The starting design is a 123-residue nanobody (VHH) modelled against the reductase subunit of a flavin-dependent monooxygenase from Streptomyces. It sits across a helical stretch of the target and the loops beside it, using all three CDRs and part of its framework. All structures and binding effects described here are computed rather than measured.

Target sequence: MIVRVTGTDVVIEGGDDLTRLHVATALAPDAATQVLCRARVGRLADDGTVLLDLEALRVRASEWDVPDGWGARWQAMIDFAGRKGWLSADGRSVQAHVEWEG

Starting design: QVQLQESGGGLVQAGGSLRLSCTASGRTDGINLMGWFRQAPGKEREFVATVRVSTGSTDYADSVKGRFTISRDNAKNTVYLQMNSLKPEDTAVYYCAALVEGSSPDLWLKYYWGQGTQVTVSS

The two are predicted to dock like this:
């Protein structure tokens, strides 16, 4: 799954590919932060990663018809992130790398 | 570095039952999900059932709900698919699948697949 931050919105690419998660954008950091905050999907952290809201992602990624078995794969991705220490303390957010495409 | 071996396929009459098994070997400590997919001739591979290793939680395709049951023997790294009330439409090659922790920061999870076992349901 790729979380694409455009000039106007956040778009989910490959929402059925739950083997990976990262943010991609051609925007500068300040502009990307504004779009993420406006969409209520996440925020840019001081270390250059994005802290993504998992429920916001789940809703957006499953807004259309998803294949059978998607929910179990979603949970497997979160289980992995938890074991790596990439979940927030309340388990509501996940830290993801940003691919800057500038 | 996970190998999956299926068994239990065969020929059965409509309304009959079969039990498939799949044993994982190799580096099995990173397995997050195990399950079954199937592929009929000329069709795309489709999801059948999974079990989440951490919780035992199960998930099924709508087409098999109430007829198929997935279960897991944790001690043997083995999953089973009990297939009841079989229909000719269930005829396919059944593949065991595992979703396993990746070794790269850019790949969180990786699929591993078995060689498949044929299930043929005659009318």
């Amino acid at each position: 799954m790729i979380v694409r931050v455009t000039g106007t919105d956040v778009v989910i690419e490959g929402g059925d590919d739950l083997t990976r998660l990262h943010v991609a954008t051609a925007l500068a950091p300040d502009a990307a932060t504004q779009v993420l905050c406006r969409a209520r999907v996440g925020r840019l952290a001081d270390d250059g990663t994005v802290l993504l809201d998992l429920e916001a992602l789940r809703v957006r990624a499953s807004e259309w018809d998803v294949p059978d078995g998607w929910g179990a794969r979603w949970q497997a991705m979160i289980d992995f992130a938890g074991r790596k220490g990439w979940l927030s303390a309340d388990g509501r957010s996940v830290q993801a790398h940003v691919e800057w495409e500038g | 570095q996970v190998q999956l071996q299926e068994s239990g396929g065969g020929l059965v009459q409509a309304g009959g039952s079969l039990r498939l098994s799949c044993t994982a070997s190799g580096r099995t400590d990173g397995i997050n999900l195990m399950g079954w997919f199937r592929q009929a001739p000329g069709k795309e591979r489709e999801f059948v059932a999974t079990v989440r290793v951490s919780t035992g939680s199960t998930d099924y395709a709508d087409s098999v709900k109430g007829r198929f049951t997935i279960s897991r023997d944790n001690a043997k790294n083995t999953v089973y698919l009990q297939m009841n009330s079989l229909k000719p439409e269930d005829t396919a090659v059944y593949y065991c699948a595992a979703l396993v922790e990746g070794s790269s920061p850019d790949l969180w999870l990786k699929y591993y697949w078995g060689q498949g076992t044929q299930v043929t349901v005659s009318s």

Residues are numbered sequentially along each chain, not by an antibody scheme. In CDR3, Trp108 and Leu109 form backbone hydrogen bonds with target Thr19 and rest on a largely nonpolar surface around target Met77 and Phe80. Binder Glu101 forms a salt bridge with target Arg83, as does Arg52 of CDR2 with target Asp79. In CDR1, Leu33 lies against target Ala72, Arg73 and Ala76, while framework residue Phe47 meets target Asp68 and Gly69.

## Round 1: Positions 106 and 109

With Asp106→Gln/Leu109→Val, the binder is predicted to hold the target far less firmly. Both sites are in CDR3, where Asp106 only grazes target Arg20 but Leu109 lies against target Thr19, Ala76, Met77 and Phe80. The shorter valine may fail to fill that space, although the variant cannot be placed reliably and the two substitutions cannot be separated. The starting design stays.

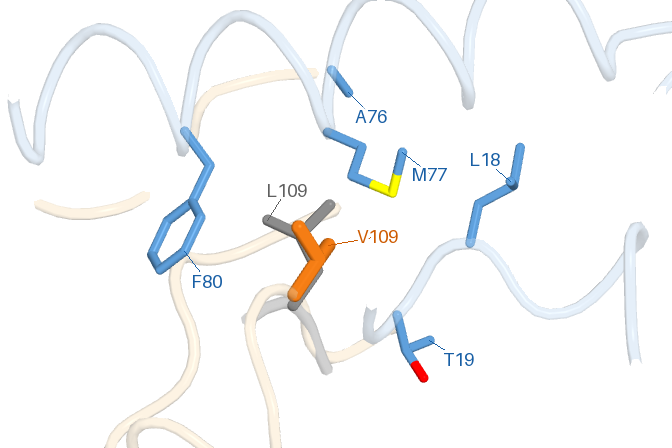
Leu109→Val near target Thr19, Ala76, Met77 and Phe80, with the old side chain gray, the new one orange and target residues blue. These views use one predicted model apiece and draw its polar contacts as dashes; the text goes by what most predictions agree on, which may be fewer bonds.

## Round 2: Positions 54 and 111

Against the target, Ser54→Asp/Tyr111→Phe makes for a worse predicted binder. In CDR2, Ser54 hydrogen-bonds to target Asp79, whereas aspartate brings a second negative charge close to it. In CDR3, the ring at 111 trades contact with target Thr19 for Arg73. Charge repulsion is a plausible contributor, though binder Leu33 also loses packing. Neither substitution is kept.

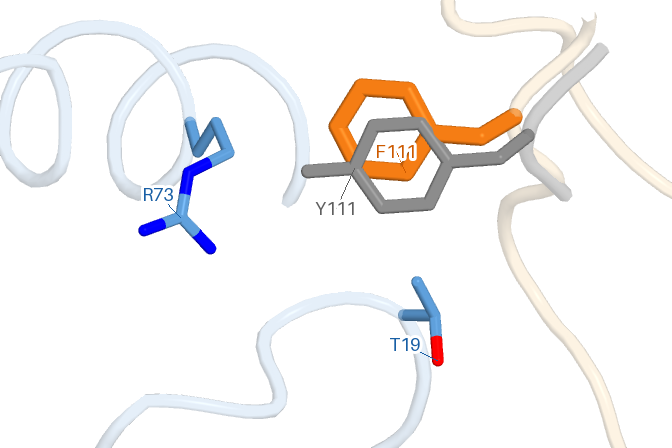
Tyr111→Phe with target Thr19 and Arg73.

## Round 3: Position 99

The Leu99→Glu substitution sharply reduces predicted affinity and is discarded. This CDR3 leucine only brushes target Thr19, Arg73 and Ala76, and the variant has no dependable bound model, so contacts do not explain the loss. A charge at the base of the loop may disturb its shape or be costly to shield from water.

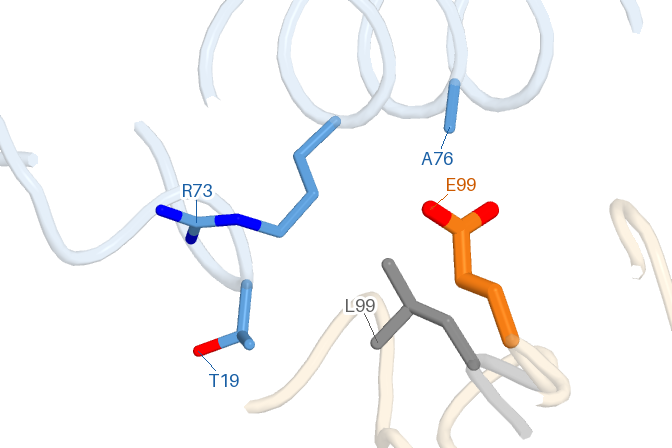
Leu99→Glu with target Thr19, Arg73 and Ala76.

## Round 4: Positions 52 and 99

The expected effect of Arg52→Ser/Leu99→Val is weaker binding. Arg52 lies along target Gln75 and pairs with Asp79, while the short, neutral serine keeps neither contact. Val99 makes no lasting contact, and framework residues Ala61 and Asp62 let go of target Asp68. The lost salt bridge probably contributes, and the pair is set aside.

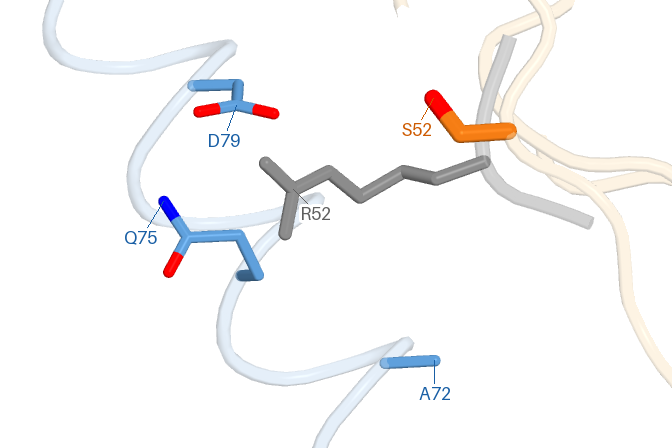
Arg52→Ser with target Ala72, Gln75 and Asp79.

## Round 5: Positions 108 and 111

The computed affinity of the Trp108→Leu/Tyr111→Asn variant comes out far behind that of the starting design, which is retained. Trp108 spreads across target Arg20, Leu21, Met77, Phe80, Ala81 and Trp86, and Tyr111 touches target Thr19. No trustworthy placement emerges for the variant. Removing both aromatic side chains presumably takes too much packing surface from CDR3.

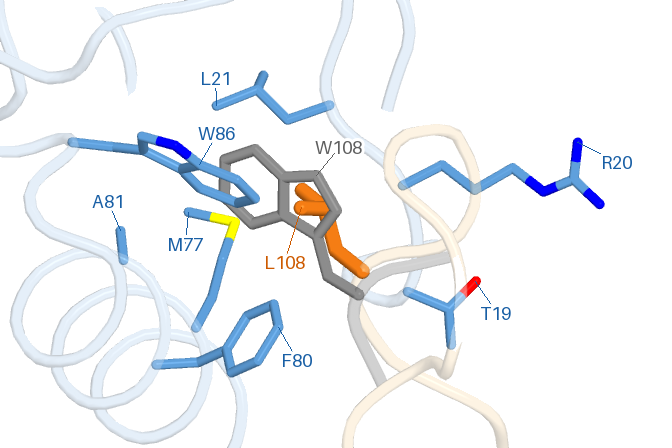
Trp108→Leu with target Thr19, Leu21, Met77, Phe80 and Trp86.

## Round 6: Positions 99 and 111

With Leu99→Ile/Tyr111→Leu, the modelled binder holds the target less firmly. Ile99 gains contact with target Arg73, but binder Leu33 loses it, Leu111 does not keep the tyrosine's contact with target Thr19, and framework contacts with target Asp68 fall away. Even substitutions that preserve hydrophobic character appear able to shift the fit. The starting design remains the best so far.

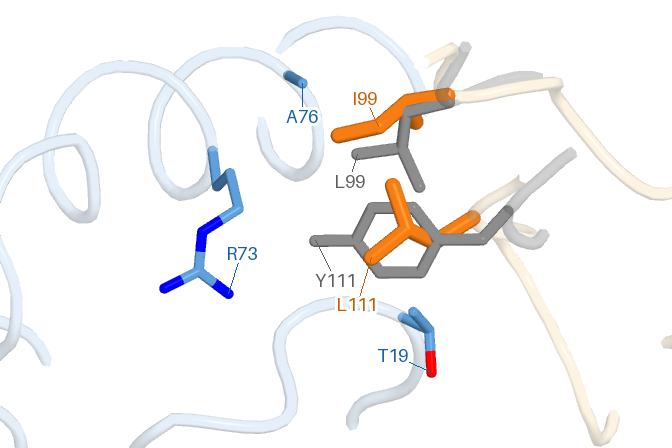
Leu99→Ile/Tyr111→Leu with target Thr19, Arg73 and Ala76.

## Round 7: Positions 105 and 107

Pro105→Arg/Leu107→Val makes for a better predicted binder. In CDR3, Pro105 has no persistent target contact, whereas arginine reaches target Trp86 and His97 and hydrogen-bonds to the histidine. Its long chain and flat guanidinium group suit such aromatic neighbours. Val107 retains only a trace of the leucine's contact with target Thr19, and binder Asn32 gains a hydrogen bond to the backbone of target Ala76. The wider footprint may explain the gain, but the result belongs to the pair, and both are carried forward.

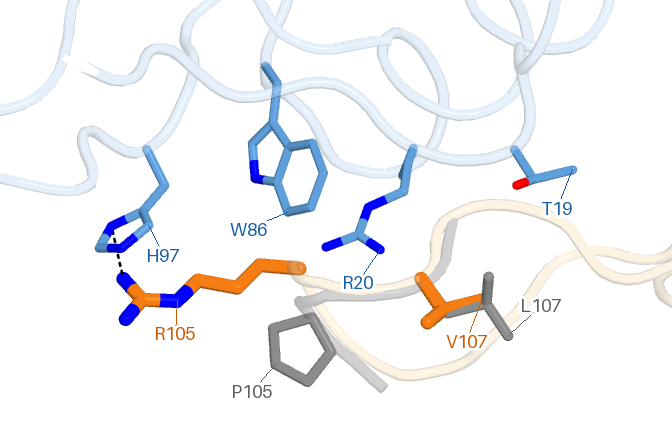
Pro105→Arg/Leu107→Val with target Thr19, Arg20, Trp86 and His97.

## Round 8: Positions 104 and 108

The Ser104→Val/Trp108→Val substitutions greatly reduce predicted affinity relative to the round 7 design and are dropped. Ser104 only skims target Phe80, while Trp108 covers the broad patch that includes target Leu21, Met77 and Trp86. The new contacts are uncertain, but valine is probably too small to stand in for an indole ring.

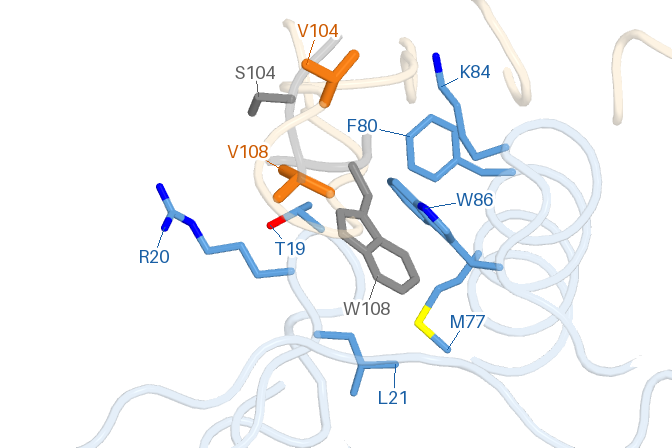
Ser104→Val/Trp108→Val with target Leu21, Met77, Phe80, Lys84 and Trp86.

## Round 9: Positions 101 and 109

Binding is expected to get weaker with Glu101→Ala/Leu109→Met. Alanine still touches target Phe80 but gives up the glutamate's packing and salt bridge with target Arg83. Methionine keeps the leucine's backbone hydrogen bond and packing partners. This points toward the lost charge pair, without showing that methionine is harmless. Neither is adopted.

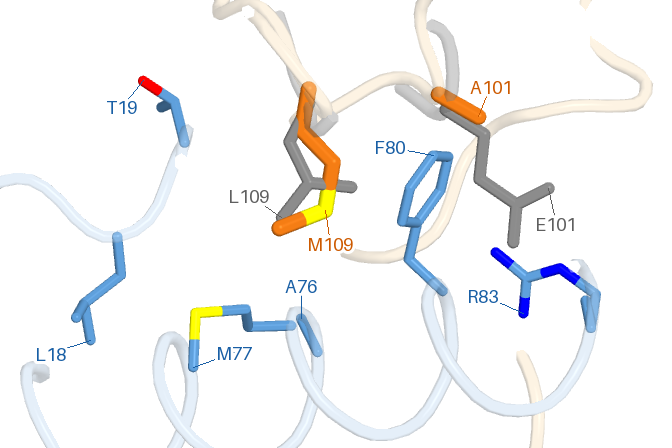
Glu101→Ala/Leu109→Met with target Thr19, Met77, Phe80 and Arg83.

## Round 10: Positions 30 and 55

Set against the best design so far, the Gly30→Ile/Thr55→Asp variant comes out ahead in computed affinity. Neither position, in CDR1 and CDR2 respectively, makes lasting contact with the target before or after, so direct contacts do not explain the gain. Elsewhere, binder Asn32 picks up a hydrogen bond to target Arg83 and binder Trp108 reaches target Val94, perhaps through a small adjustment of the loops. Both substitutions are kept.

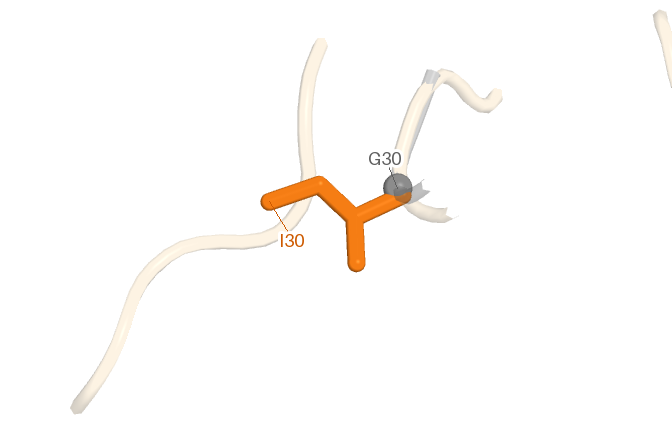
Gly30→Ile, with no target residue near enough to be drawn.

## Round 11: Position 32

With Asn32→Phe, the binder is predicted to hold the target more firmly. This CDR1 asparagine hydrogen-bonds to target Arg83 and the backbone of Ala76. Phenylalanine gives up those bonds and lies against target Asp79, Phe80 and Arg83. Binder Asp29 also gains a backbone hydrogen bond to target Arg83, and binder Glu101 a salt bridge with target Lys84. Surface hydrogen bonds compete with water, so covering this part of the helix with a ring may be worth more. Phe32 is carried forward.

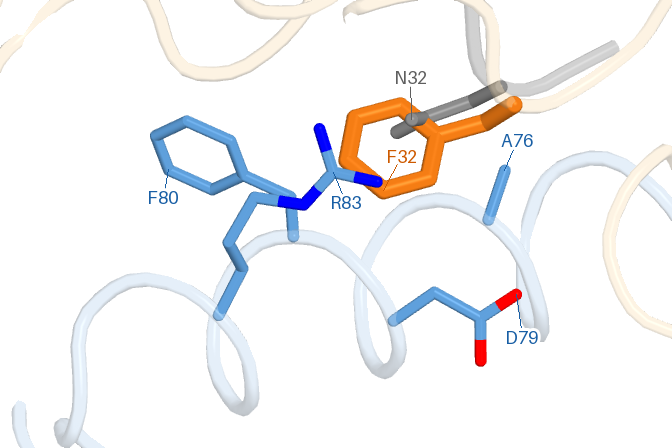
Asn32→Phe with target Ala76, Asp79, Phe80 and Arg83.

## Round 12: Position 108

Trp108→Leu makes for a far worse predicted binder than the round 11 design. Leucine preserves the backbone hydrogen bond to target Thr19 and adds packing against Thr19 and Arg20, but loses target Met77, Ala81 and Val94. The salt bridge from binder Glu101 to target Arg83 also disappears. Here the loss traces to one substitution, suggesting that the site needs the breadth of tryptophan as well as its hydrophobicity. Trp108 stays.

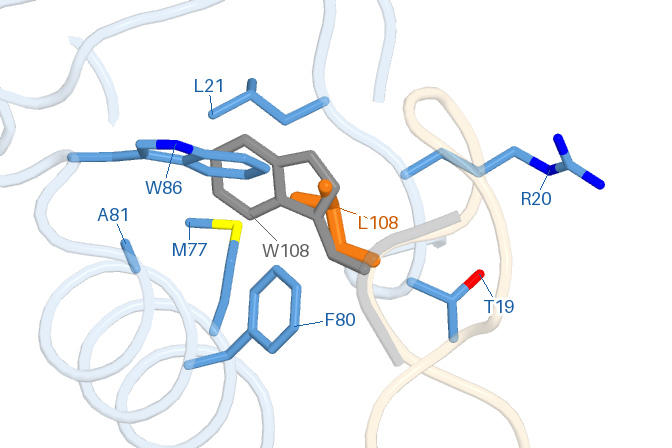
Trp108→Leu with target Thr19, Arg20, Met77, Phe80, Ala81 and Trp86.

## Round 13: Positions 52 and 102

The Arg52→Lys/Gly102→His substitutions strongly reduce modelled affinity and are not kept. Lysine maintains the salt bridge with target Asp79 but loses Gln75. Gly102 lightly touches target Phe80, while histidine finds no steady partner. Elsewhere, CDR3 loses contacts with target Arg83, His97 and Val94. Glycine may permit a loop shape that histidine cannot, though the lysine could share responsibility.

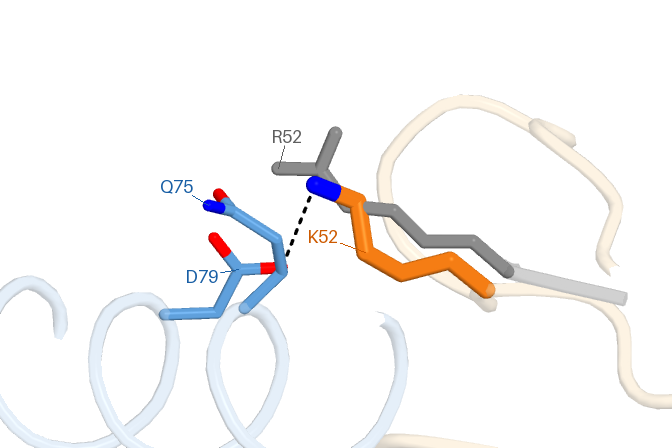
Arg52→Lys with target Gln75 and Asp79.

## Round 14: Positions 99 and 109

The expected effect of Leu99→Gln/Leu109→Gln is much weaker binding. Leu99 sits at the edge of target Arg73 and Ala76, and Leu109 lies against target Ala76, Met77 and Phe80. The variant yields no reliable complex, but polar amides would plausibly pay a price for leaving water to occupy these sites. Both leucines are retained.

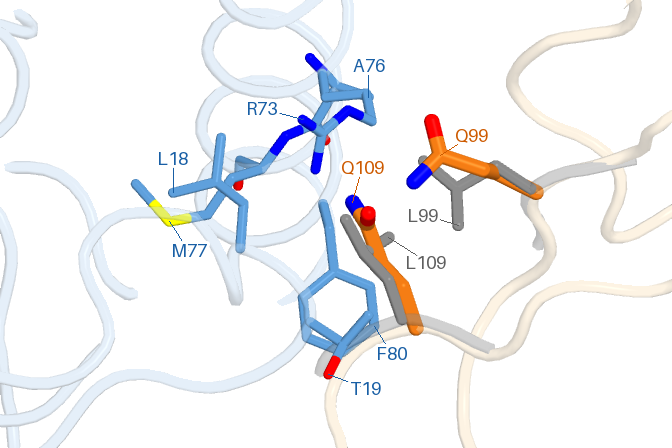
Leu99→Gln/Leu109→Gln with target Thr19, Arg73, Ala76, Met77 and Phe80.

## Round 15: Positions 105 and 109

The predicted affinity of the Arg105→Trp/Leu109→Gln variant falls far behind the best design so far. Trp105 keeps contact with target His97 but exchanges Trp86 for His22. Gln109 retains the backbone bond to target Thr19 and adds a hydrogen bond to the backbone of Ala76, yet loses Met77. The new bond apparently cannot offset the altered packing at the two sites, and the pair is discarded.

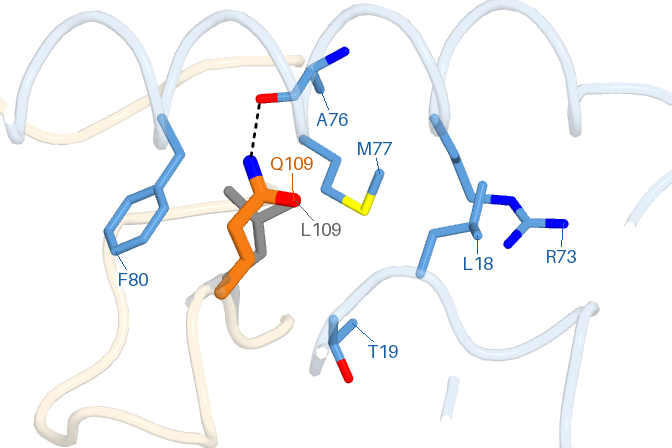
Leu109→Gln with target Thr19, Ala76, Met77 and Phe80.

## Round 16: Positions 33 and 54

With Leu33→Trp/Ser54→Thr, the modelled binder holds the target less firmly. Leu33 touches target Ala72, Arg73 and Ala76, whereas the larger tryptophan meets only Ala76. Thr54 loses the serine's faint contact with target Asp79. The indole may be too bulky to settle against this part of the helix. Neither substitution goes forward.

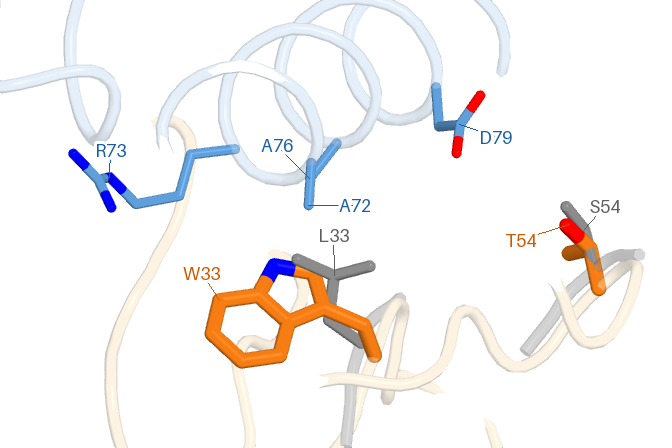
Leu33→Trp/Ser54→Thr with target Ala72, Arg73, Ala76 and Asp79.

## Round 17: Positions 105 and 108

Arg105→Lys/Trp108→Tyr makes for a much worse predicted binder and is set aside. Lys105 loses target His97 and scarcely reaches Trp86. Tyr108 keeps the backbone bond and much of the packing, but not target Ala81 or Val94. Positive charge and aromatic character are both conserved, which suggests that size and shape matter at one or both sites.

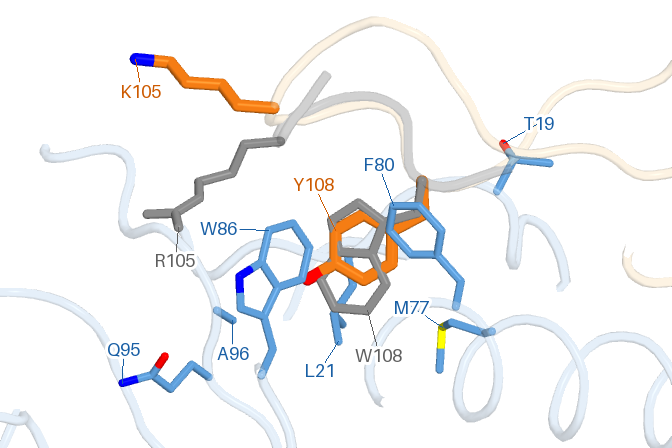
Arg105→Lys/Trp108→Tyr with target Thr19, Leu21, Met77, Phe80 and Trp86.

## Round 18: Positions 108 and 109

The Trp108→Val/Leu109→Trp substitutions severely reduce computed affinity and are rejected. The original residues both bond to the backbone of target Thr19 and share the surface around Met77 and Phe80, while the variant cannot be positioned with confidence. Moving the large ring one residue along probably leaves one space underfilled and crowds the other.

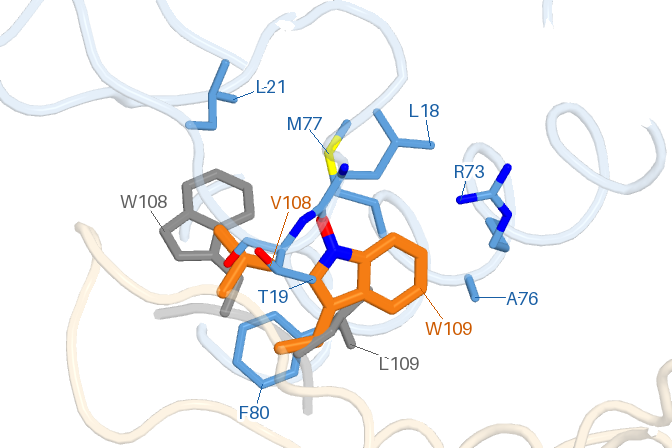
Trp108→Val/Leu109→Trp with target Thr19, Leu21, Ala76, Met77 and Phe80.

## What the target asks of a binder

The best design overall comes from round 11. It carries Gly30→Ile/Asn32→Phe/Thr55→Asp/Pro105→Arg/Leu107→Val and is predicted to bind far better than the starting design, with a confidently modelled interface.

Final design: QVQLQESGGGLVQAGGSLRLSCTASGRTDIIFLMGWFRQAPGKEREFVATVRVSDGSTDYADSVKGRFTISRDNAKNTVYLQMNSLKPEDTAVYYCAALVEGSSRDVWLKYYWGQGTQVTVSS

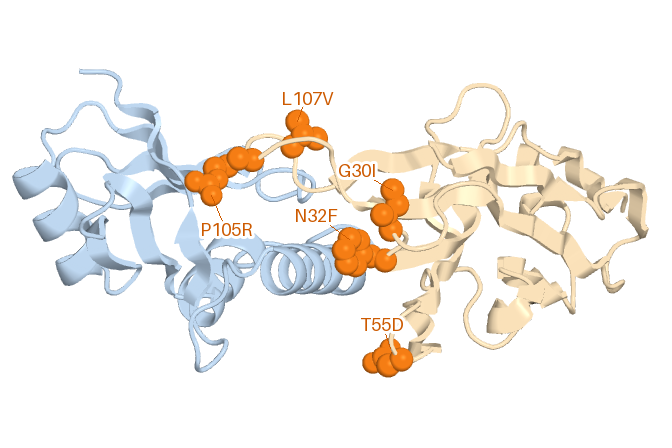
The whole final complex, with the target pale blue, the binder pale orange and side chains that differ from the start as orange spheres.

The predictions favor a nonpolar core in CDR3, with Trp108 and Leu109 bonded to the backbone of target Thr19 and covering Met77 and Phe80. The case for tryptophan at 108 is direct. The case for a leucine-sized hydrophobic residue at 109 is consistent but rests on paired substitutions. In CDR1, phenylalanine is favored at 32, against target Asp79, Phe80 and Arg83, with leucine beside it at 33.

Around this core, the favored designs place Arg52 against target Asp79, Glu101 against target Arg83 and Lys84, and Arg105 against target Trp86 and His97, although none of these is tested alone. Val107 accompanies Arg105, and Ile30 with Asp55 helps as a pair without steady target contact.

The predictions argue against shrinking binder residue 108 or placing a negative charge at binder position 99. More tentatively, they disfavor a polar side chain at 109, an acid at 54 facing target Asp79, and extra bulk at 33 or 102.